# Designing a minibinder for a bacterial polymerase nucleotidyl transferase domain-containing protein

The target is a polymerase nucleotidyl transferase domain-containing protein from bacteria.

Target sequence: MAGVITNVAVEDKSSQISYRVIRHYPDDEEQRLLERCRDLIREVVPGATVILYGSRARGDAEADSDYDVLILTKGPVNWHLEDAIREKLYPLELETGAALSIAVFSEQEWNSPLYQAMPFTQNVKREGIVL

Starting binder: PSELLLKLLDLALAADEAGKKGMTEAEIQKAAEEVAAVIIELVKNKPDDDVRTGIKMVKRQGDFGKEIYKRVVDIAKSQKGEVSERFKRLLKEI

Predicted starting complex, target first:
Amino acid sequence: MAGVITNVAVEDKSSQISYRVIRHYPDDEEQRLLERCRDLIREVVPGATVILYGSRARGDAEADSDYDVLILTKGPVNWHLEDAIREKLYPLELETGAALSIAVFSEQEWNSPLYQAMPFTQNVKREGIVL
Amino acid sequence: PSELLLKLLDLALAADEAGKKGMTEAEIQKAAEEVAAVIIELVKNKPDDDVRTGIKMVKRQGDFGKEIYKRVVDIAKSQKGEVSERFKRLLKEI
Repeated sequence: MAGVITNVAVEDKSSQISYRVIRHYPDDEEQRLLERCRDLIREVVPGATVILYGSRARGDAEADSDYDVLILTKGPVNWHLEDAIREKLYPLELETGAALSIAVFSEQEWNSPLYQAMPFTQNVKREGIVL
Repeated sequence: PSELLLKLLDLALAADEAGKKGMTEAEIQKAAEEVAAVIIELVKNKPDDDVRTGIKMVKRQGDFGKEIYKRVVDIAKSQKGEVSERFKRLLKEI
């Protein structure tokens, strides 16, 4: 069943707020794209949390909108890691014509008080879809 | 967090609220100028870590924040002397 919406609470062992997960699969091609994106990212960063956010997650995207993807790592983030992820995703972008826009944070950085107060973080927590 | 990073947070919250209603070209430019002023002050007065944090905060603002970020970068690069050079160096590290 394509496009099934599922509410899933994601709980964490720490005092972190659980993410609400709502999946939107408007067609089989989009589902395949997102699953492949997640799997490719995890080849570079085993155990990463991969979250779709933005207009594609909200369901109000135009056909040519980017897929905004947040990547949370347990380890540190540097430009080498970000480049490795972009390079890993490039063939998928070429094959599908989709634009994948990535944002990479360590879990420590993501959970800091400053970032937790940022509108970006609040929007992702409200609208994000864990892949 | 430094007072300037908290001011960036306040500006980000204000811009997010305004963006929900739609922002005109003039409103986007004004927001970018306000954010750039804080970034420039960070570059003038704060350690590298604070500047990197500020730049990253501005960069990660979602869809409408991309336009604000582009303008902030342009304004900061247009500064003279050590401010522009320090900003460019730290921007490359983000």

All structures and binding outcomes here are computed, not measured.

## 1. Q61F

The binder's loop residue Gln61 only grazes the target's Met118. What does Q61F do to predicted binding? It impairs it severely.

No reliable bound arrangement emerges. So light a contact hardly explains the loss, though the loop may lack room for a rigid ring.

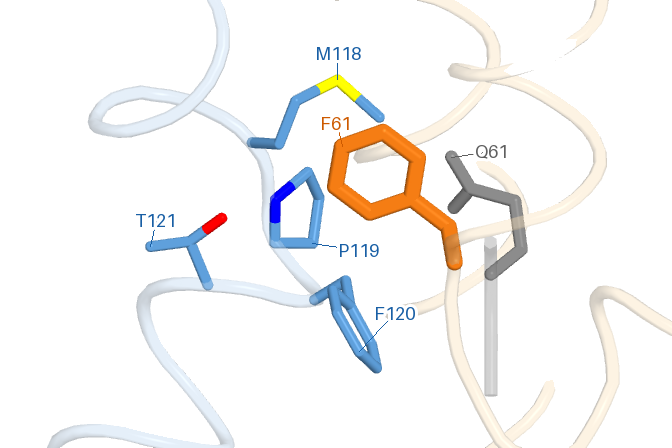
Q61F is overlaid on the parent's pose, with the old side chain gray, the new one orange, and target residues Met118, Pro119, Phe120 and Thr121 blue. These views use one predicted model apiece and draw its polar contacts as dashes; some don't hold up in repeat predictions, and the text doesn't count them.

## 2. Q61M

Q61M puts a flexible, nonpolar side chain in the same spot beside the target's Met118. Does it help or harm modelled binding? It harms it greatly.

Again the binder cannot be placed with confidence. Methionine is close to glutamine in size, so the polar amide may matter more than bulk.

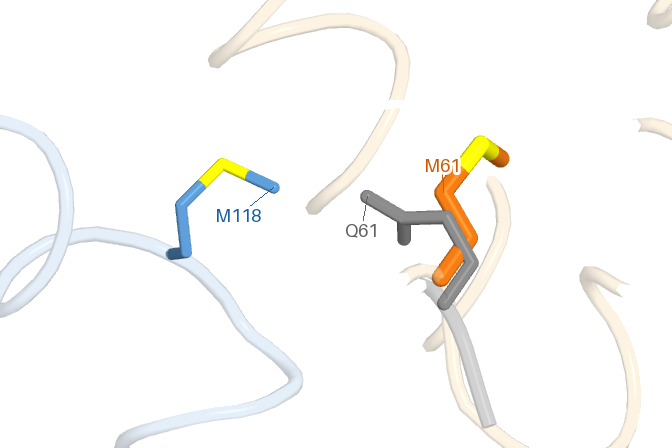
Q61M is overlaid on the parent's pose beside the target's Met118.

## 3. A12F

Ala12, in the binder's first helix, rests against the target's Met118 and Pro119. Is the A12F variant predicted to hold on more tightly? Seemingly not; its grip stays similar, and the parent sequence stands.

Phe12 touches only Pro119. Elsewhere, the binder's Lys56, Arg60 and Asp63 lose their links to the target's Phe105, Ile102 and Arg58, respectively. Those losses may offset any benefit from the ring.

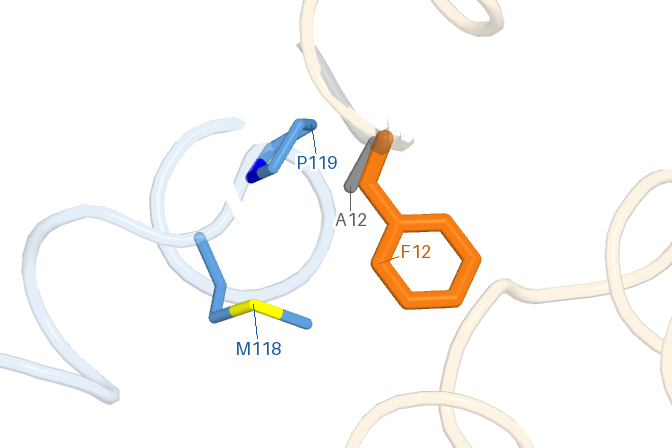
A12F is shown with the target's Met118 and Pro119.

## 4. L5N+Q61E+D63P

The binder's Leu5, in helix 1, and Gln61 brush the target's Leu114 and Met118, respectively. Its loop residue Asp63 forms a salt bridge with the target's Arg58 but lies near the like-charged Asp68. Is L5N+Q61E+D63P expected to gain or lose affinity? It is expected to lose a great deal.

The complex becomes uncertain. Proline may distort the loop, and position 61 is already sensitive, but no single change can be blamed.

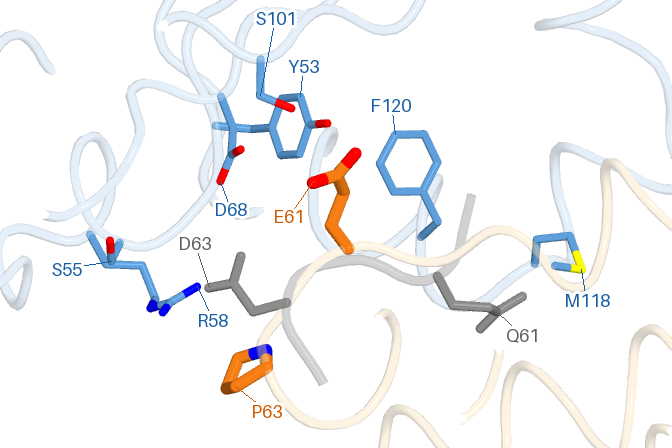
D63P and Q61E are overlaid on the parent's pose near target residues including Arg58, Asp68, Met118 and Phe120.

## 5. M57F

Met57, in binder helix 3, nestles among the target's Leu114, Tyr115 and Met118. How does M57F affect computed binding? It weakens it sharply.

No convincing complex forms. This hydrophobic patch probably suits a chain that can bend better than a broad, flat ring.

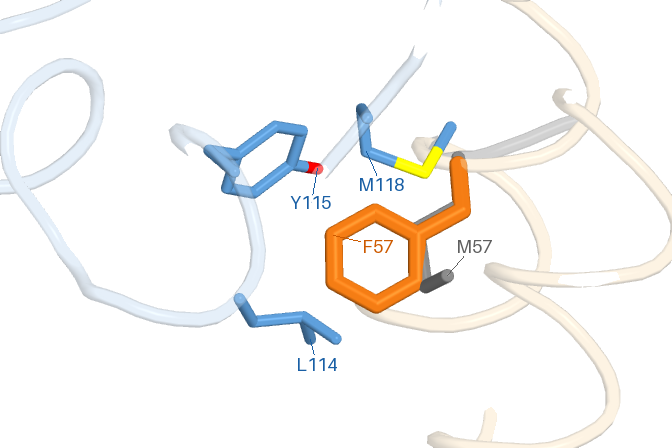
M57F is overlaid on the parent's pose with the target's Leu114, Tyr115 and Met118.

## 6. D16N

Asp16, in binder helix 1, lies against the target's Pro119. Does D16N help or harm predicted binding? It does considerable harm.

The binder's placement becomes unreliable. Asparagine keeps the shape and removes the charge, suggesting that the charge matters, although a contact with proline does not explain why.

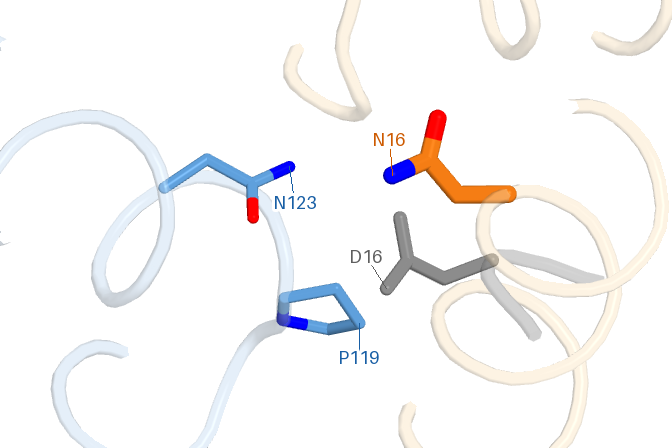
D16N is overlaid on the parent's pose near the target's Pro119 and Asn123.

## 7. R60G+Q61M+D63S

The binder's loop residue Arg60 hydrogen-bonds to the backbone of the target's Ile102 and lies against Ala103, Phe105 and Phe120. Its neighbours Gln61 and Asp63 meet the target's Met118 and Arg58. Does R60G+Q61M+D63S tighten the modelled grip? Apparently not; the grip loosens drastically.

No dependable pose remains. Glycine removes a well-packed side chain, which plausibly hurts, but Q61M causes a large loss even alone.

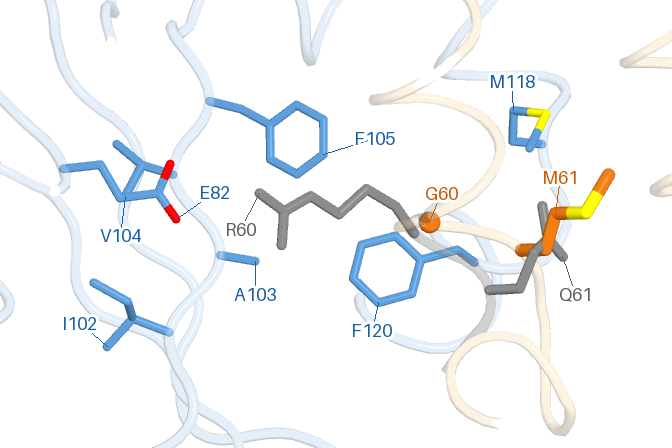
R60G and Q61M are shown with target residues including Ile102, Ala103, Phe105, Met118 and Phe120.

## 8. A12M+R60D+Q61W

This variant alters the binder's Ala12 and Gln61, both near the target's Met118, and its Arg60, which reaches the target's Phe105 and Phe120. Is predicted affinity likely to rise or fall with A12M+R60D+Q61W? It falls steeply.

The binding arrangement is unresolved. A short, charged aspartate seems poorly suited to aromatic neighbours, and tryptophan may crowd the loop, but the effects cannot be separated.

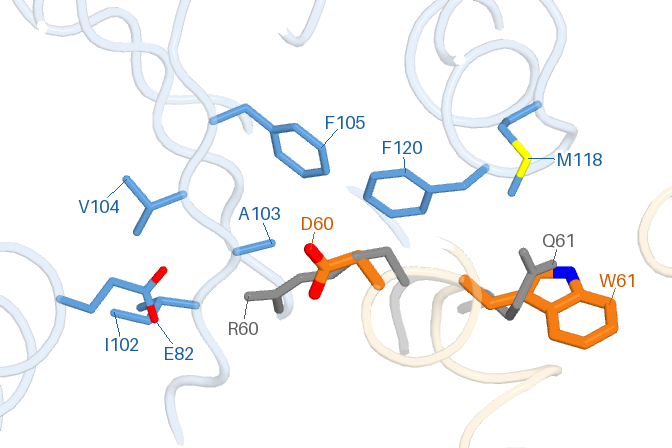
R60D and Q61W are overlaid on the parent's pose near target residues including Ala103, Phe105, Met118 and Phe120.

## 9. A12I

The binder's Ala12 offers only a methyl group to the target's Met118 and Pro119. What does A12I do to predicted binding? It improves it, and this variant becomes the parent sequence.

Ile12 keeps both contacts, whereas Phe12 keeps only Pro119, so a medium-sized branched chain probably fills the space better. The gain comes even though the binder's Asp63 loses its salt bridge to the target's Arg58.

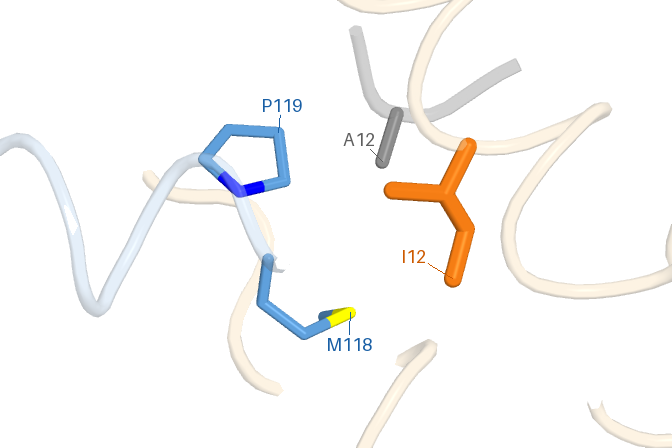
A12I is shown with the target's Met118 and Pro119.

## 10. I12A+L13F+K56S

In binder helix 1, Ile12 touches the target's Met118 and shares Pro119 with its neighbour Leu13. Lys56, in binder helix 3, hydrogen-bonds to the target's Val104 backbone, touches Phe105 and forms a salt bridge with Glu109. Does I12A+L13F+K56S help or harm computed binding? It harms it badly.

The binder finds no well-defined position. Undoing A12I presumably contributes, and serine lacks lysine's reach and charge, but each change's share is unknown.

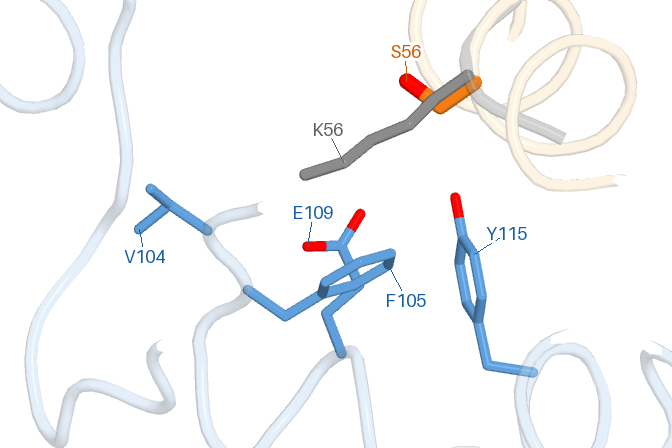
K56S is overlaid on the parent's pose with the target's Val104, Phe105, Glu109 and Tyr115.

## 11. L9Y

Leu9, in binder helix 1, fits against the target's Leu114, Ala117 and Met118. Is the L9Y variant predicted to hold on more tightly? Seemingly not; its hold is far weaker.

No trustworthy pose results. Tyrosine may be too long for this nonpolar patch, or its hydroxyl may be buried without a partner.

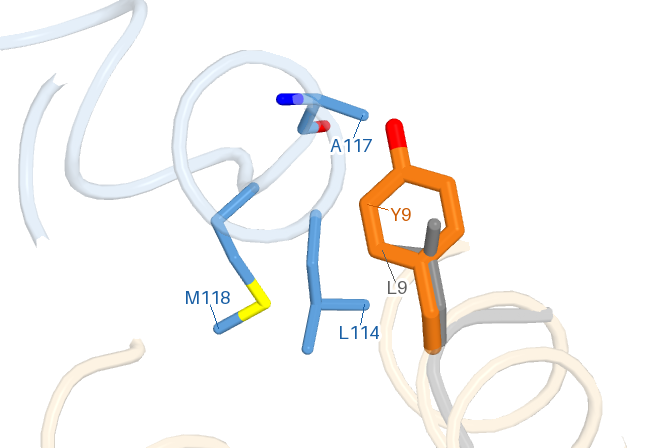
L9Y is overlaid on the parent's pose with the target's Leu114, Ala117 and Met118.

## 12. L9V

L9V shortens the same binder leucine. Should we expect it to gain or lose affinity? The prediction is a large loss.

Val9 reaches the target's Met118 but misses Leu114 and Ala117. The salt bridge from the binder's Asp63 to the target's Arg58 returns without rescuing the design. With tyrosine and valine both faring poorly, this site appears selective for leucine's size and shape.

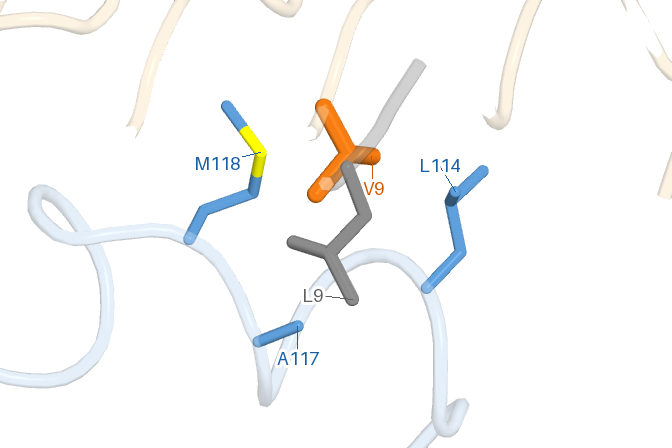
L9V is shown with the target's Leu114, Ala117 and Met118.

## 13. I12K

The binder's Ile12 covers the target's Met118 and Pro119. How does I12K affect modelled binding? It impairs it heavily.

The binder no longer settles into a clear pose. Burying lysine's charge against nonpolar residues is probably costly, consistent with alanine, phenylalanine and isoleucine all being tolerated here.

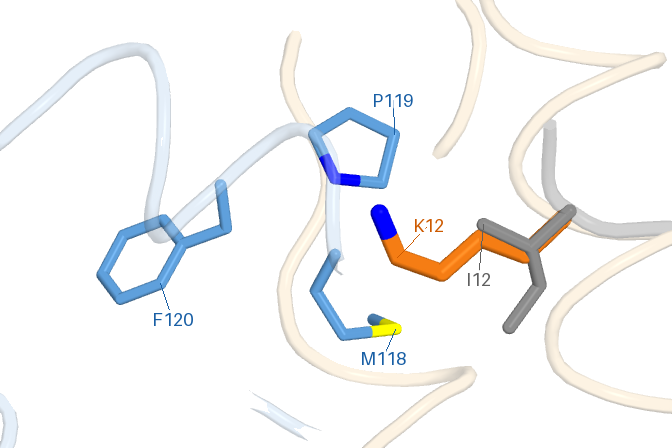
I12K is overlaid on the parent's pose with the target's Met118, Pro119 and Phe120.

## 14. L13I+V35M+R60Y

In the parent sequence, Leu13 touches the target's Pro119, Val35 in helix 2 makes no lasting target contact, and Arg60 rests on the target's Ala103 and Phe120. Does L13I+V35M+R60Y help or harm predicted binding? It helps greatly, and all three changes enter the parent sequence.

Tyr60 meets the target's Phe105 as well as Ala103 and Phe120, Ile13 stays on Pro119, and Met35 has no steady contact. The binder's Met57 also gains a backbone hydrogen bond to the target's Tyr115. Aromatic packing is a plausible cause, though this variant alone cannot assign credit.

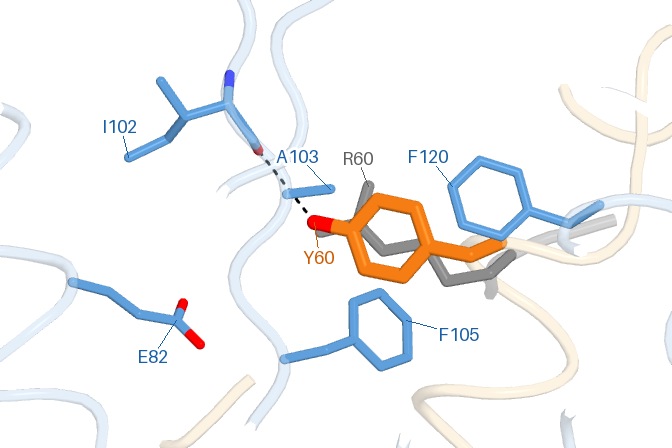
R60Y is shown with the target's Glu82, Ile102, Ala103, Phe105 and Phe120.

## 15. Y60F

Y60F removes the hydroxyl from the binder ring that lies against the target's Ala103, Phe105 and Phe120. Does the computed grip tighten? Seemingly not; it stays similar, and Tyr60 is retained.

Phe60 touches the same residues, suggesting that the ring does the work and the hydroxyl adds little.

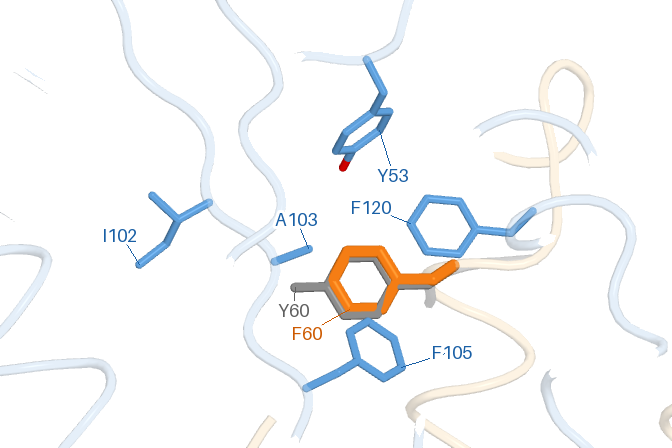
Y60F is shown with the target's Tyr53, Ile102, Ala103, Phe105 and Phe120.

## 16. I13W

The binder's Ile13 touches only the target's Pro119. Is I13W likely to gain or lose affinity? Likely neither; predicted affinity holds, and the parent sequence keeps Ile13.

Trp13 hydrogen-bonds to the target's Ala117 backbone and spreads over Met118, Pro119 and Gln122, while the binder's Leu9 loses touch with the target's Leu114. These effects may cancel, so extra contacts need not make a better design.

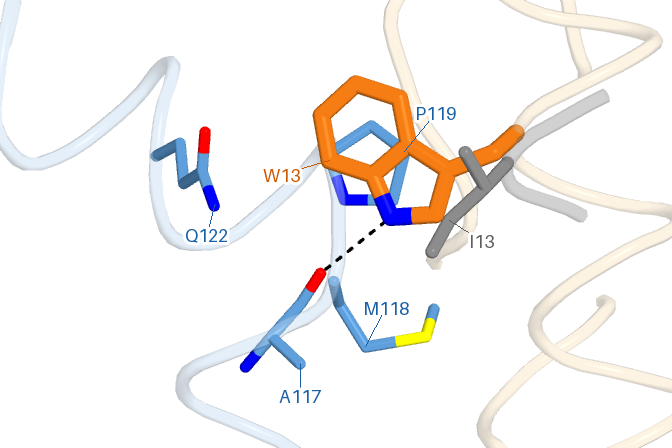
I13W is shown with the target's Ala117, Met118, Pro119 and Gln122.

## 17. Y60R

Y60R puts arginine back where the binder's tyrosine meets the target's Ala103, Phe105 and Phe120. What does that do to predicted binding? It impairs it, so Tyr60 stays.

Arg60 keeps those contacts and hydrogen-bonds to the target's Ile102 backbone, but brings its positive charge near the target's Arg86. Repulsion and the missing ring may outweigh that bond. This reversal isolates position 60 and supports giving tyrosine at least part of the credit for variant 14.

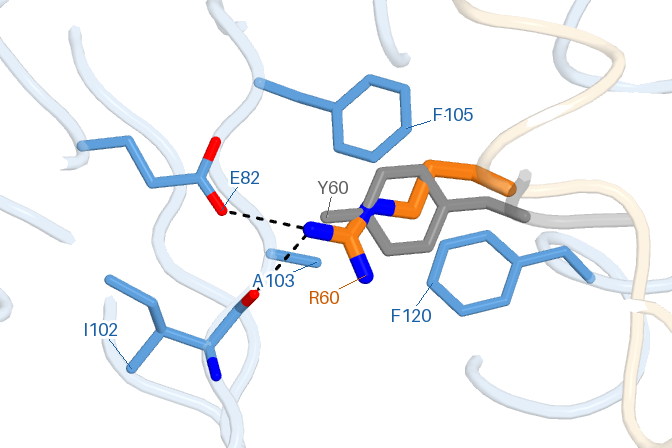
Y60R is shown with the target's Glu82, Ile102, Ala103, Phe105 and Phe120.

## What this target wants from a binder

The best design is variant 14, which carries A12I+L13I+V35M+R60Y. It has a confidently modelled interface and is predicted to bind far better than the start.

Its sequence: PSELLLKLLDLIIAADEAGKKGMTEAEIQKAAEEMAAVIIELVKNKPDDDVRTGIKMVKYQGDFGKEIYKRVVDIAKSQKGEVSERFKRLLKEI

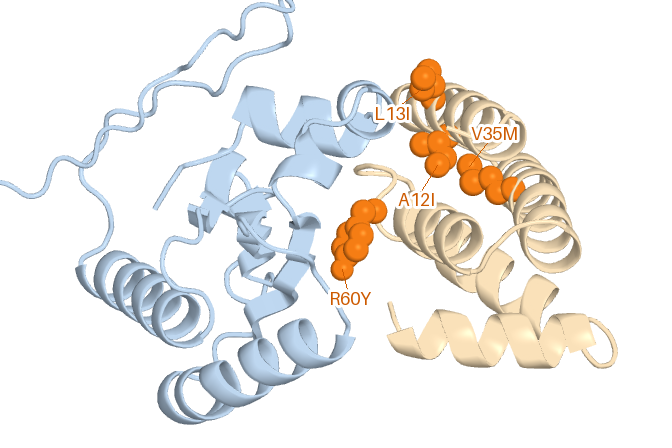
The final complex shows the target in pale blue and the binder in pale orange, with side chains that differ from the start as orange spheres.

The predictions favor closely fitted nonpolar side chains against the target's stretch from Leu114 to Pro119: leucine at binder position 9, isoleucine at 12 and flexible methionine at 57. Against the target's Ala103, Phe105 and Phe120, they favor tyrosine or phenylalanine at binder position 60. Position 13 is more forgiving, accepting isoleucine or tryptophan.

They also favor keeping the binder's Asp16 and Gln61, although the contacts leave the reasons unclear. In the best design, Gln61 hydrogen-bonds to the target's Phe120, but only backbone to backbone. The binder's Lys56 suits the target's Glu109, though it is never changed alone, while the salt bridge from binder Asp63 appears dispensable.

The changes to avoid, by these predictions, are tyrosine or valine at binder position 9, lysine at 12, asparagine at 16, phenylalanine at 57, arginine at 60 and hydrophobic replacements at 61.